# Antibody Fv design against an Eisenbergiella DNA helicase

Target, a DNA helicase from Eisenbergiella (possibly one domain): MIREIKQIVENYINNRNMASLVIGTYDGKYIVTDKQKMKIPMSCVAGNLLSSLKIGDRVYLFQNDGGADFYLLEIIGLPAVLEERKP

Starting Fv, with heavy (HC) and light (LC) chains each numbered sequentially: VH: EVQLVQSGAEVKKPGESLNISCKASGYIFDNLNIAWVRQLPGKGLEWMGIINVEESQTRYSPSFQGQVTISADKSISTAYLQWRSLKASDSAVYYCARFDFAYYYFDLWGRGTLVTVSS VL: QSVLTQPPSVSGAPGQRVTISCAGSSSLVGKILLFYWYQQLPGTAPKLLIYGDDERPSGVPDRFSGSKSGTSASLAITGLQAEDEADYYCQSYLLEPKLRIVFGTGTKVTVL

Backbone model:
């Protein structure tokens, strides 16, 4: 009973293409995901940090429901807040 | 089958410039990442930097930043390693190798280019 | 100090087992890493021997095996043969703050 219910829930969740956090590495042309090793084209990725990407950068992406669009949330190790607070 | 074909051995004097090449020949899908690796005489392997050949995106090892220039010509699937002014300490074998960003390793190596810098 | 330290040399008689350590520095503690091994025969380019800690590419004999413990890796060669006389390098990577590809210091294997 419990195992069967867990299986039904897992199948339902997997089939919904739910929004998720994706980790990957920018190879100079694509973001290569850690899981499944998918090559995400940069045309599918939005965000303010895109121009800051350099080959080898590690990133967090937010994958929207439907799985077709991604947002660059963070370049890992890059400061989120600019230090320029001076006049 | 893909091969990395490197330019021939070089004998140079200190202060001279040099450009060595690494051409990928054979079957290539797209998206070629080439790294340069130095091996000093009797020493180990040192990663110098990497380039995405199609987009000309580069990253240098901190030890080599500003010491060499890595570039590419995507129309002929070729990466280059360049010095403006060679030093005797640049005498080494220089390998190019294809890097896999899915698993972070080198799956294909050139035969190496011997560079000798002596007065 | 090197990030990945290997013994300078190891030796064994034909048929024996030798092991090559690849000791990660303290800077690797807490990082999730994969290790790779390359064989460099005298006068030749390196060749991939082991990937992903313990996987063999097609064409690599099963007498070569890799393993990992924490931040260290090990390559074992069983049934040592004369053609195994070469230099062996481990390799890993650092991703933060930026990509660094790191080779071990190298080990010369001598067949007695």
């Amino acid at each position: 009973m419990i195992r069967e219910i867990k299986q039904i829930v897992e199948n339902y969740i997997n089939n919904r293409n739910m929004a998720s956090l994706v980790i990957g590495t920018y190879d100079g042309k694509y973001i290569v995901t850690d899981k499944q090793k998918m090559k995400i084209p940069m045309s599918c990725v939005a965000g303010n940090l895109l121009s800051s990407l350099k080959i080898g950068d590690r990133v967090y992406l937010f994958q929207n429901d439907g799985g077709a669009d991604f947002y660059l949330l963070e370049i890992i190790g890059l400061p989120a807040v600019l230090e320029e607070r001076k006049p | 089958e893909v091969q990395l074909v490197q330019s021939g051995a070089e004998v140079k004097k200190p202060g001279e410039s040099l450009n060595i090449s690494c051409k990928a020949s054979g079957y290539i899908f797209d998206n070629l990442n080439i790294a340069w690796v130095r091996q000093l005489p009797g020493k180990g392997l040192e990663w110098m930097g990497i380039i995405n050949v199609e987009e000309s995106q580069t990253r240098y090892s901190p030890s080599f930043q500003g010491q060499v220039t890595i570039s590419a010509d995507k129309s002929i699937s070729t990466a280059y390693l360049q010095w403006r002014s060679l030093k005797a300490s640049d005498s080494a074998v220089y390998y190019c190798a294809r890097f896999d960003f899915a698993y972070y390793y080198f799956d294909l190596w050139g035969r190496g280019t011997l560079v000798t810098v002596s007065s | 100090q090197s990030v990945l330290t290997q013994p300078p040399s190891v030796s064994g008689a034909p048929g024996q087992r030798v092991t090559i350590s690849c000791a990660g520095s303290s800077s690797l503690v807490g990082k999730i890493l994969l290790f790779y091994w390359y064989q460099q025969l005298p006068g030749t380019a390196p060749k991939l021997l082991i990937y992903g800690d313990d996987e063999r590419p097609s064409g690599v004999p099963d007498r070569f095996s890799g393993s990992k413990s924490g931040t260290s890796a090990s390559l074992a060669i069983t049934g040592l043969q004369a053609e195994d006389e070469a230099d062996y390098y481990c390799q890993s990577y650092l991703l933060e703050p930026k990509l660094r590809i790191v080779f071990g210091t190298g080990t010369k294997v001598t067949v007695l």

All structures and binding effects here are model predictions, and experiments could show otherwise.

Round 1. Asparagine replaces HC Glu55 and alanine replaces HC Phe101. Predicted affinity is much lower than at the start, and no reliable pose emerges. In the starting design, Glu55 lies against target Gly28 and Lys29, while Phe101 covers target Thr25, Asp27 and Ile55. Alanine probably cannot fill the ring's space, though either mutation could be responsible.

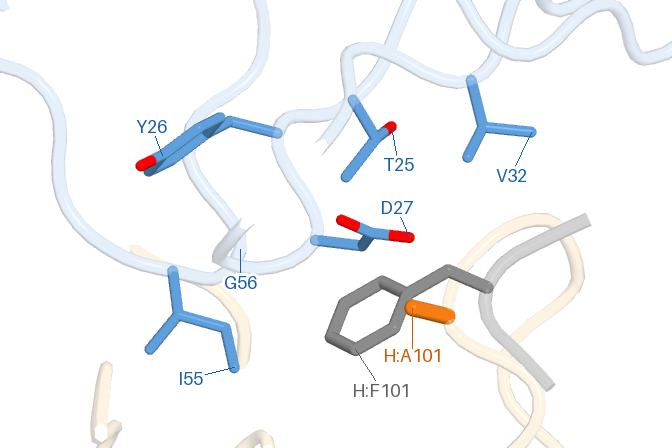
Alanine (orange) in place of HC Phe101 (gray), overlaid on the earlier pose near target Thr25, Asp27 and Ile55 (blue). The close-ups each come from a single predicted structure, whose polar contacts are dashed; a bond that most other predictions lack is treated as absent in the text.

Round 2. Aspartate in place of HC Gln57, with phenylalanine in place of LC Leu95, is expected to enhance affinity. Gln57 reaches only target Gly28; aspartate adds Lys54 and Ile55, hydrogen-bonding to the latter's backbone. Phe95 retains leucine's contact with target Arg58 and extends to Thr25. Either broader fit may help, and this becomes the working design.

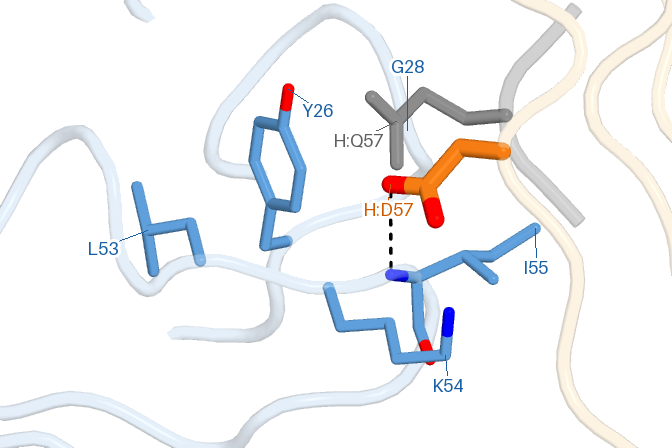
Aspartate in place of HC Gln57, beside target Gly28, Lys54 and Ile55.

Round 3. The LC takes asparagine in place of Asp53, phenylalanine in place of Leu94 and glycine in place of Lys98. Predicted affinity is higher, and all three carry forward. Only Gly98 even grazes the target, at Gly56, but neighbouring LC Leu99 gains a backbone hydrogen bond to that residue. Glycine's flexibility may let the loop settle closer.

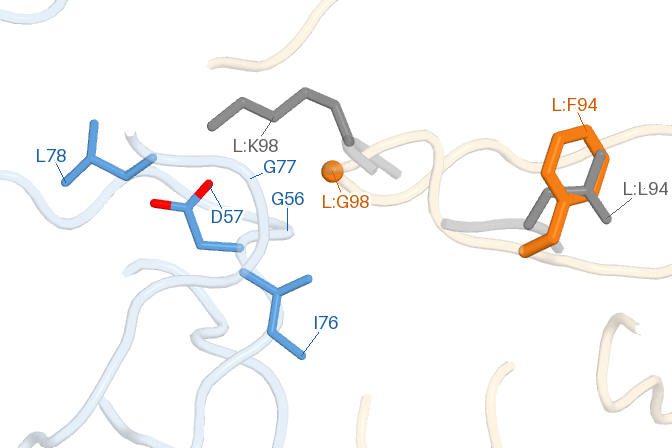
LC Gly98 and Phe94 in place of lysine and leucine, with target Gly56, Asp57 and Ile76.

Round 4. With glutamine in place of HC Asp57 and lysine in place of HC Thr58, predicted affinity is essentially unchanged. Glutamine loses the target Lys54 contact and the Ile55 hydrogen bond, while position 58 remains peripheral. Either those contacts matter little or lysine compensates. The working design stands.

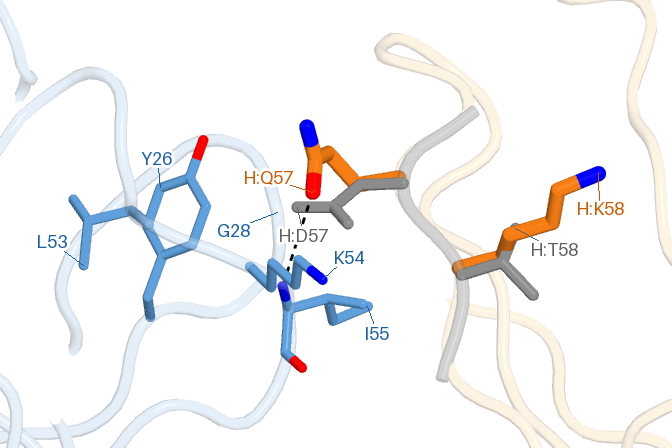
HC Gln57 and Lys58 in place of aspartate and threonine, near target Gly28, Lys54 and Ile55.

Round 5. Tyrosine in place of HC Asp30 and glutamate in place of HC Asn52 are expected to reduce affinity sharply, leaving the pose uncertain. Asp30 normally forms a salt bridge with target Lys29 and a hydrogen bond with Tyr30; Asn52 bonds to the target Asp27 backbone. Tyrosine lacks the charge, and glutamate cannot donate that hydrogen bond.

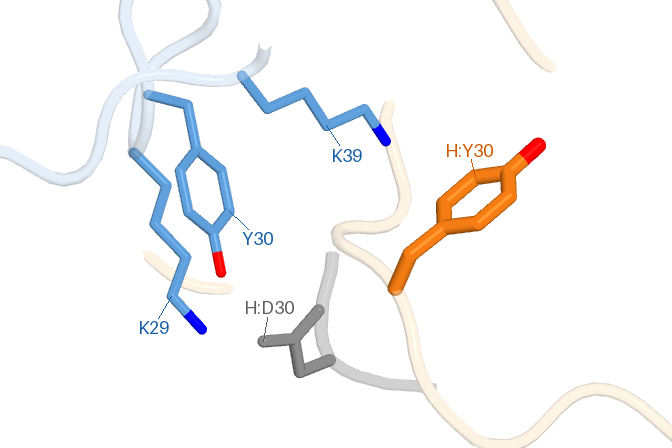
Tyrosine in place of HC Asp30, overlaid on the earlier pose near target Lys29 and Tyr30.

Round 6. Tryptophan replaces HC Glu55 and aspartate replaces HC Ala102. Predicted affinity is lower. Both keep their partners, target Lys29 and Lys37 respectively, so direct contacts explain little. Elsewhere, HC Phe101 loses target Val32 and HC Arg59 loses target Gly56, suggesting a disturbed fit.

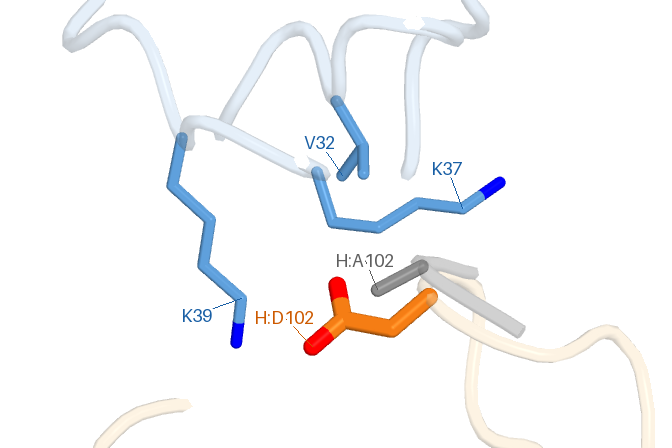
Aspartate in place of HC Ala102, with target Val32, Lys37 and Lys39.

Round 7. Serine in place of HC Asn31, with isoleucine in place of HC Phe101, lowers predicted affinity. Serine preserves the hydrogen bond to target Asp27 but gives up Lys29 and Tyr30, and isoleucine falls short of target Ile55. The salt bridge from HC Glu54 to target Lys29 also disappears. Both replacements may be too small.

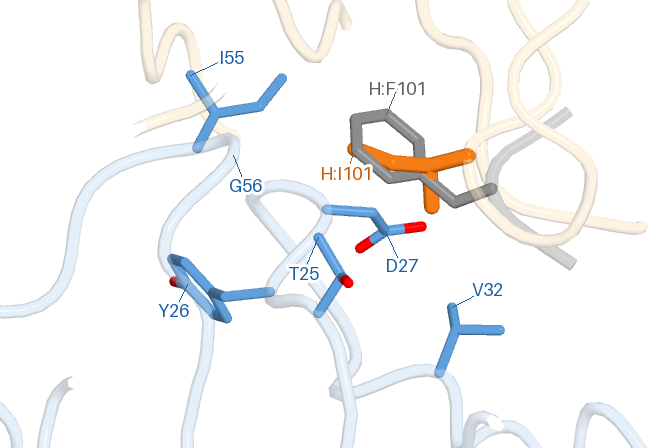
Isoleucine in place of HC Phe101, among target Thr25, Asp27, Val32 and Ile55.

Round 8. Threonine goes in place of HC Asp30, alanine in place of HC Asp57 and tryptophan in place of LC Phe95. Predicted affinity is lower. Thr30 loses its hold on target Lys29 and Tyr30, and Ala57 only skims target Gly28 and Ile55. Trp95 trades target Thr25 for a hydrogen bond to the Gly56 backbone, apparently too little compensation.

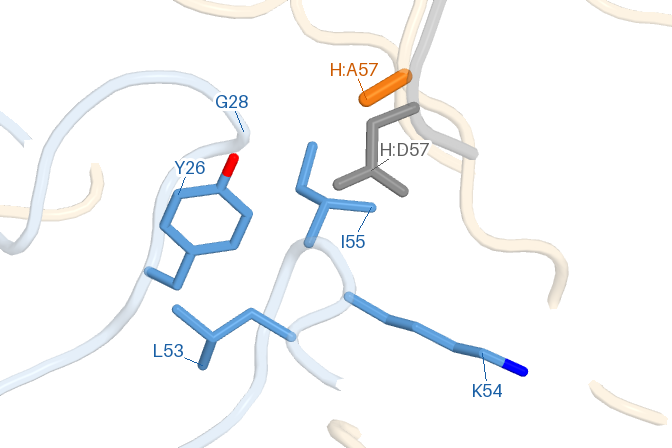
Alanine in place of HC Asp57, near target Gly28, Lys54 and Ile55.

Round 9. With alanine in place of HC Asn31 and arginine in place of HC Ile50, predicted affinity is far lower and no dependable pose is found. Alanine cannot reproduce asparagine's hydrogen bond to target Asp27. Arginine puts a long, charged side chain where isoleucine meets target Ile55, plausibly spoiling a hydrophobic contact.

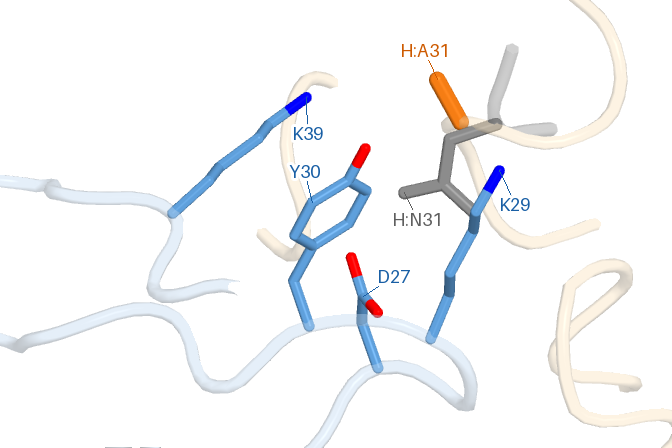
Alanine in place of HC Asn31, overlaid on the earlier pose near target Asp27, Lys29 and Tyr30.

Round 10. Aspartate in place of HC Glu55, isoleucine in place of HC Tyr104 and asparagine in place of LC Phe95 are expected to reduce affinity greatly. Target Thr25 loses both the tyrosine's hydrogen bond and the phenylalanine's packing, although Asn95 still meets target Arg58. The shorter Asp55 slips off target Lys29. Uncovering Thr25 may account for part of the drop.

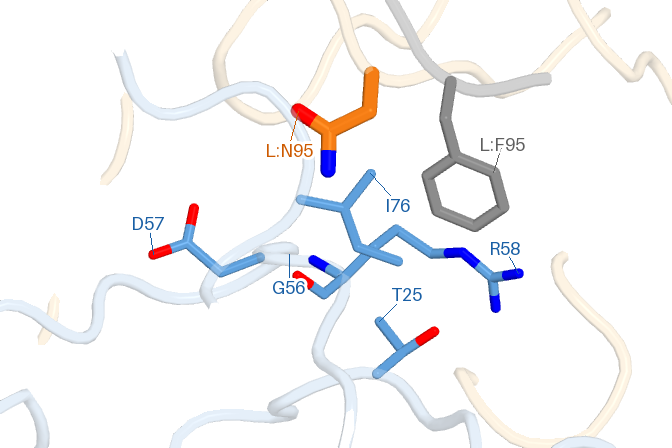
Asparagine in place of LC Phe95, with target Thr25 and Arg58.

Round 11. Lysine replaces HC Thr58 and glutamine replaces LC Glu55. Predicted affinity is higher, making this the working design. Lys58, like threonine, only brushes target Lys54 and Ile55, and LC position 55 has no lasting contact before or after. The Fv becomes more positive, but its contacts do not explain the gain.

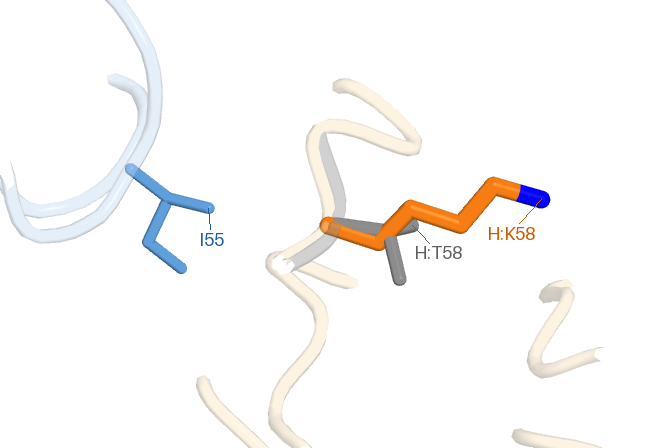
Lysine in place of HC Thr58, near target Ile55.

Round 12. Glutamine in place of HC Asp57 and leucine in place of LC Phe95 restore two starting residues, and predicted affinity is lower. The target Lys54 contact, the Ile55 hydrogen bond from position 57 and the ring's contact with target Thr25 all go. This supports the round 2 pair without separating their contributions.

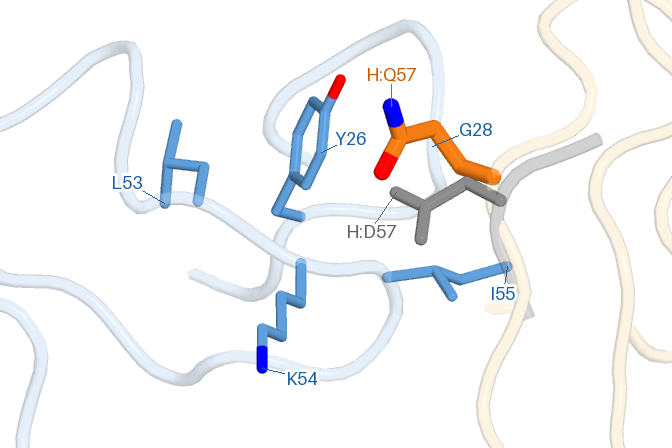
Glutamine in place of HC Asp57, beside target Gly28, Lys54 and Ile55.

Round 13. Methionine in place of HC Asp30, with tryptophan in place of HC Ala102, is expected to reduce affinity. Tryptophan expands alanine's contact with target Lys37 to Val32, Met38 and Lys39. Methionine, however, makes only a backbone hydrogen bond to target Lys29. The lost salt bridge and target Tyr30 bond may outweigh the extra packing.

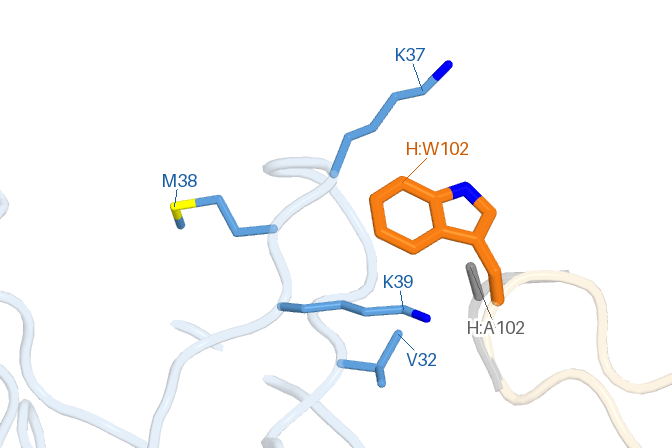
Tryptophan in place of HC Ala102, against target Val32, Lys37, Met38 and Lys39.

Round 14. Arginine replaces HC Asp57 and tyrosine replaces HC Lys58, giving lower predicted affinity. Arginine keeps only target Gly28, losing Lys54 and Ile55, while tyrosine stays at the margin. A positive charge may be unwelcome so near target Lys54.

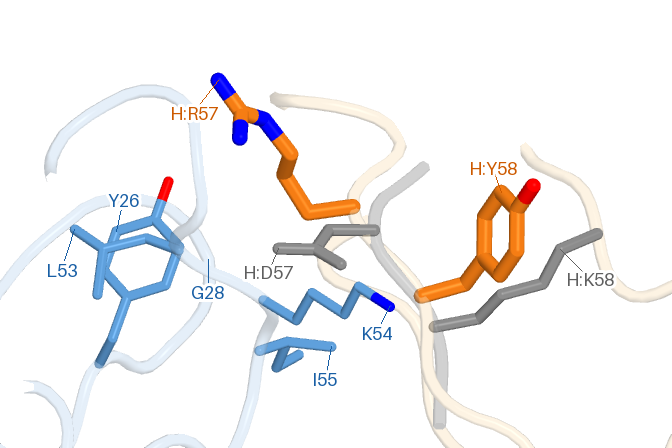
HC Arg57 and Tyr58 in place of aspartate and lysine, near target Gly28, Lys54 and Ile55.

Round 15. The mutations are asparagine in place of HC Asp30, tyrosine in place of HC Arg59 and valine in place of LC Pro97. Predicted affinity is much lower, with no trustworthy pose. In the working design, Arg59 pairs with target Asp57 and bonds to the Ile55 backbone, and Pro97 rests on target Ile76 and Gly77. Removing the charges behind two salt bridges, at positions 30 and 59, is a likely cause.

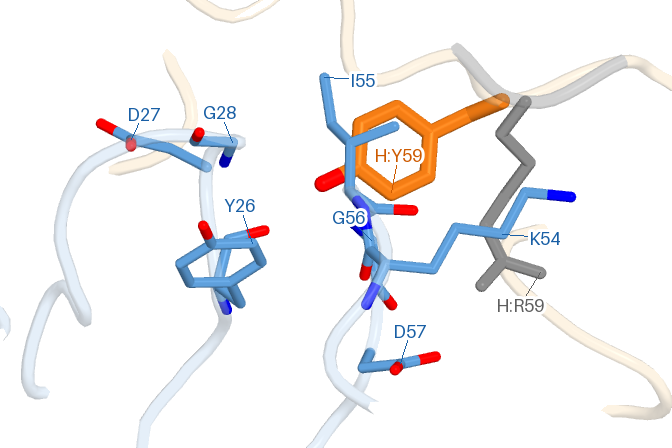
Tyrosine in place of HC Arg59, overlaid on the earlier pose near target Ile55, Gly56 and Asp57.

Round 16. Leucine in place of both HC Asp30 and LC Gly98 is expected to reduce affinity. Leu30 can form neither of aspartate's polar links and scarcely reaches target Lys29. Leu98 grazes target Asp57, and LC Leu99 loses its backbone bond to target Gly56, consistent with glycine helping that loop fit.

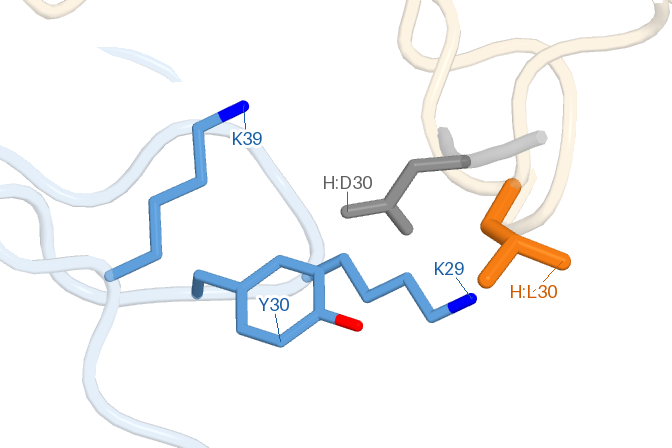
Leucine in place of HC Asp30, near target Lys29 and Tyr30.

The best design comes from round 11, with much higher predicted affinity than the start and a confidently modelled interface. It carries HC Asp57 and Lys58, and LC Asn53, Gln55, Phe94, Phe95 and Gly98.

Final sequence: VH: EVQLVQSGAEVKKPGESLNISCKASGYIFDNLNIAWVRQLPGKGLEWMGIINVEESDKRYSPSFQGQVTISADKSISTAYLQWRSLKASDSAVYYCARFDFAYYYFDLWGRGTLVTVSS VL: QSVLTQPPSVSGAPGQRVTISCAGSSSLVGKILLFYWYQQLPGTAPKLLIYGNDQRPSGVPDRFSGSKSGTSASLAITGLQAEDEADYYCQSYFFEPGLRIVFGTGTKVTVL

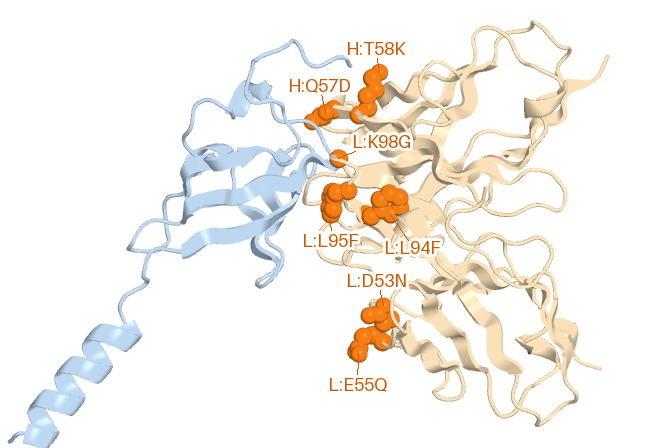
The final complex, with the target pale blue, the Fv pale orange and side chains differing from the start as orange spheres.

Every round combines mutations, so individual preferences are inferred. At the target's Asp27–Tyr30 stretch, the predictions favor acidic HC Asp30 and Glu54 facing Lys29, with HC Asn31 and Asn52 supplying hydrogen bonds. Around target Thr25, they favor aromatics at HC 101, HC 104 and LC 95. Along target Lys54–Asp57, they favor hydrophobic HC Ile50, short acidic HC Asp57 and positive HC Arg59, plus LC Gly98 beside the backbone bond from LC Leu99. HC Ala102 meets target Lys37, and neither larger replacement appears in an improved design.

The predictions argue against removing the charge at HC 30 or 59, shrinking HC 31 or the aromatics around target Thr25, and placing arginine at HC 50 or 57.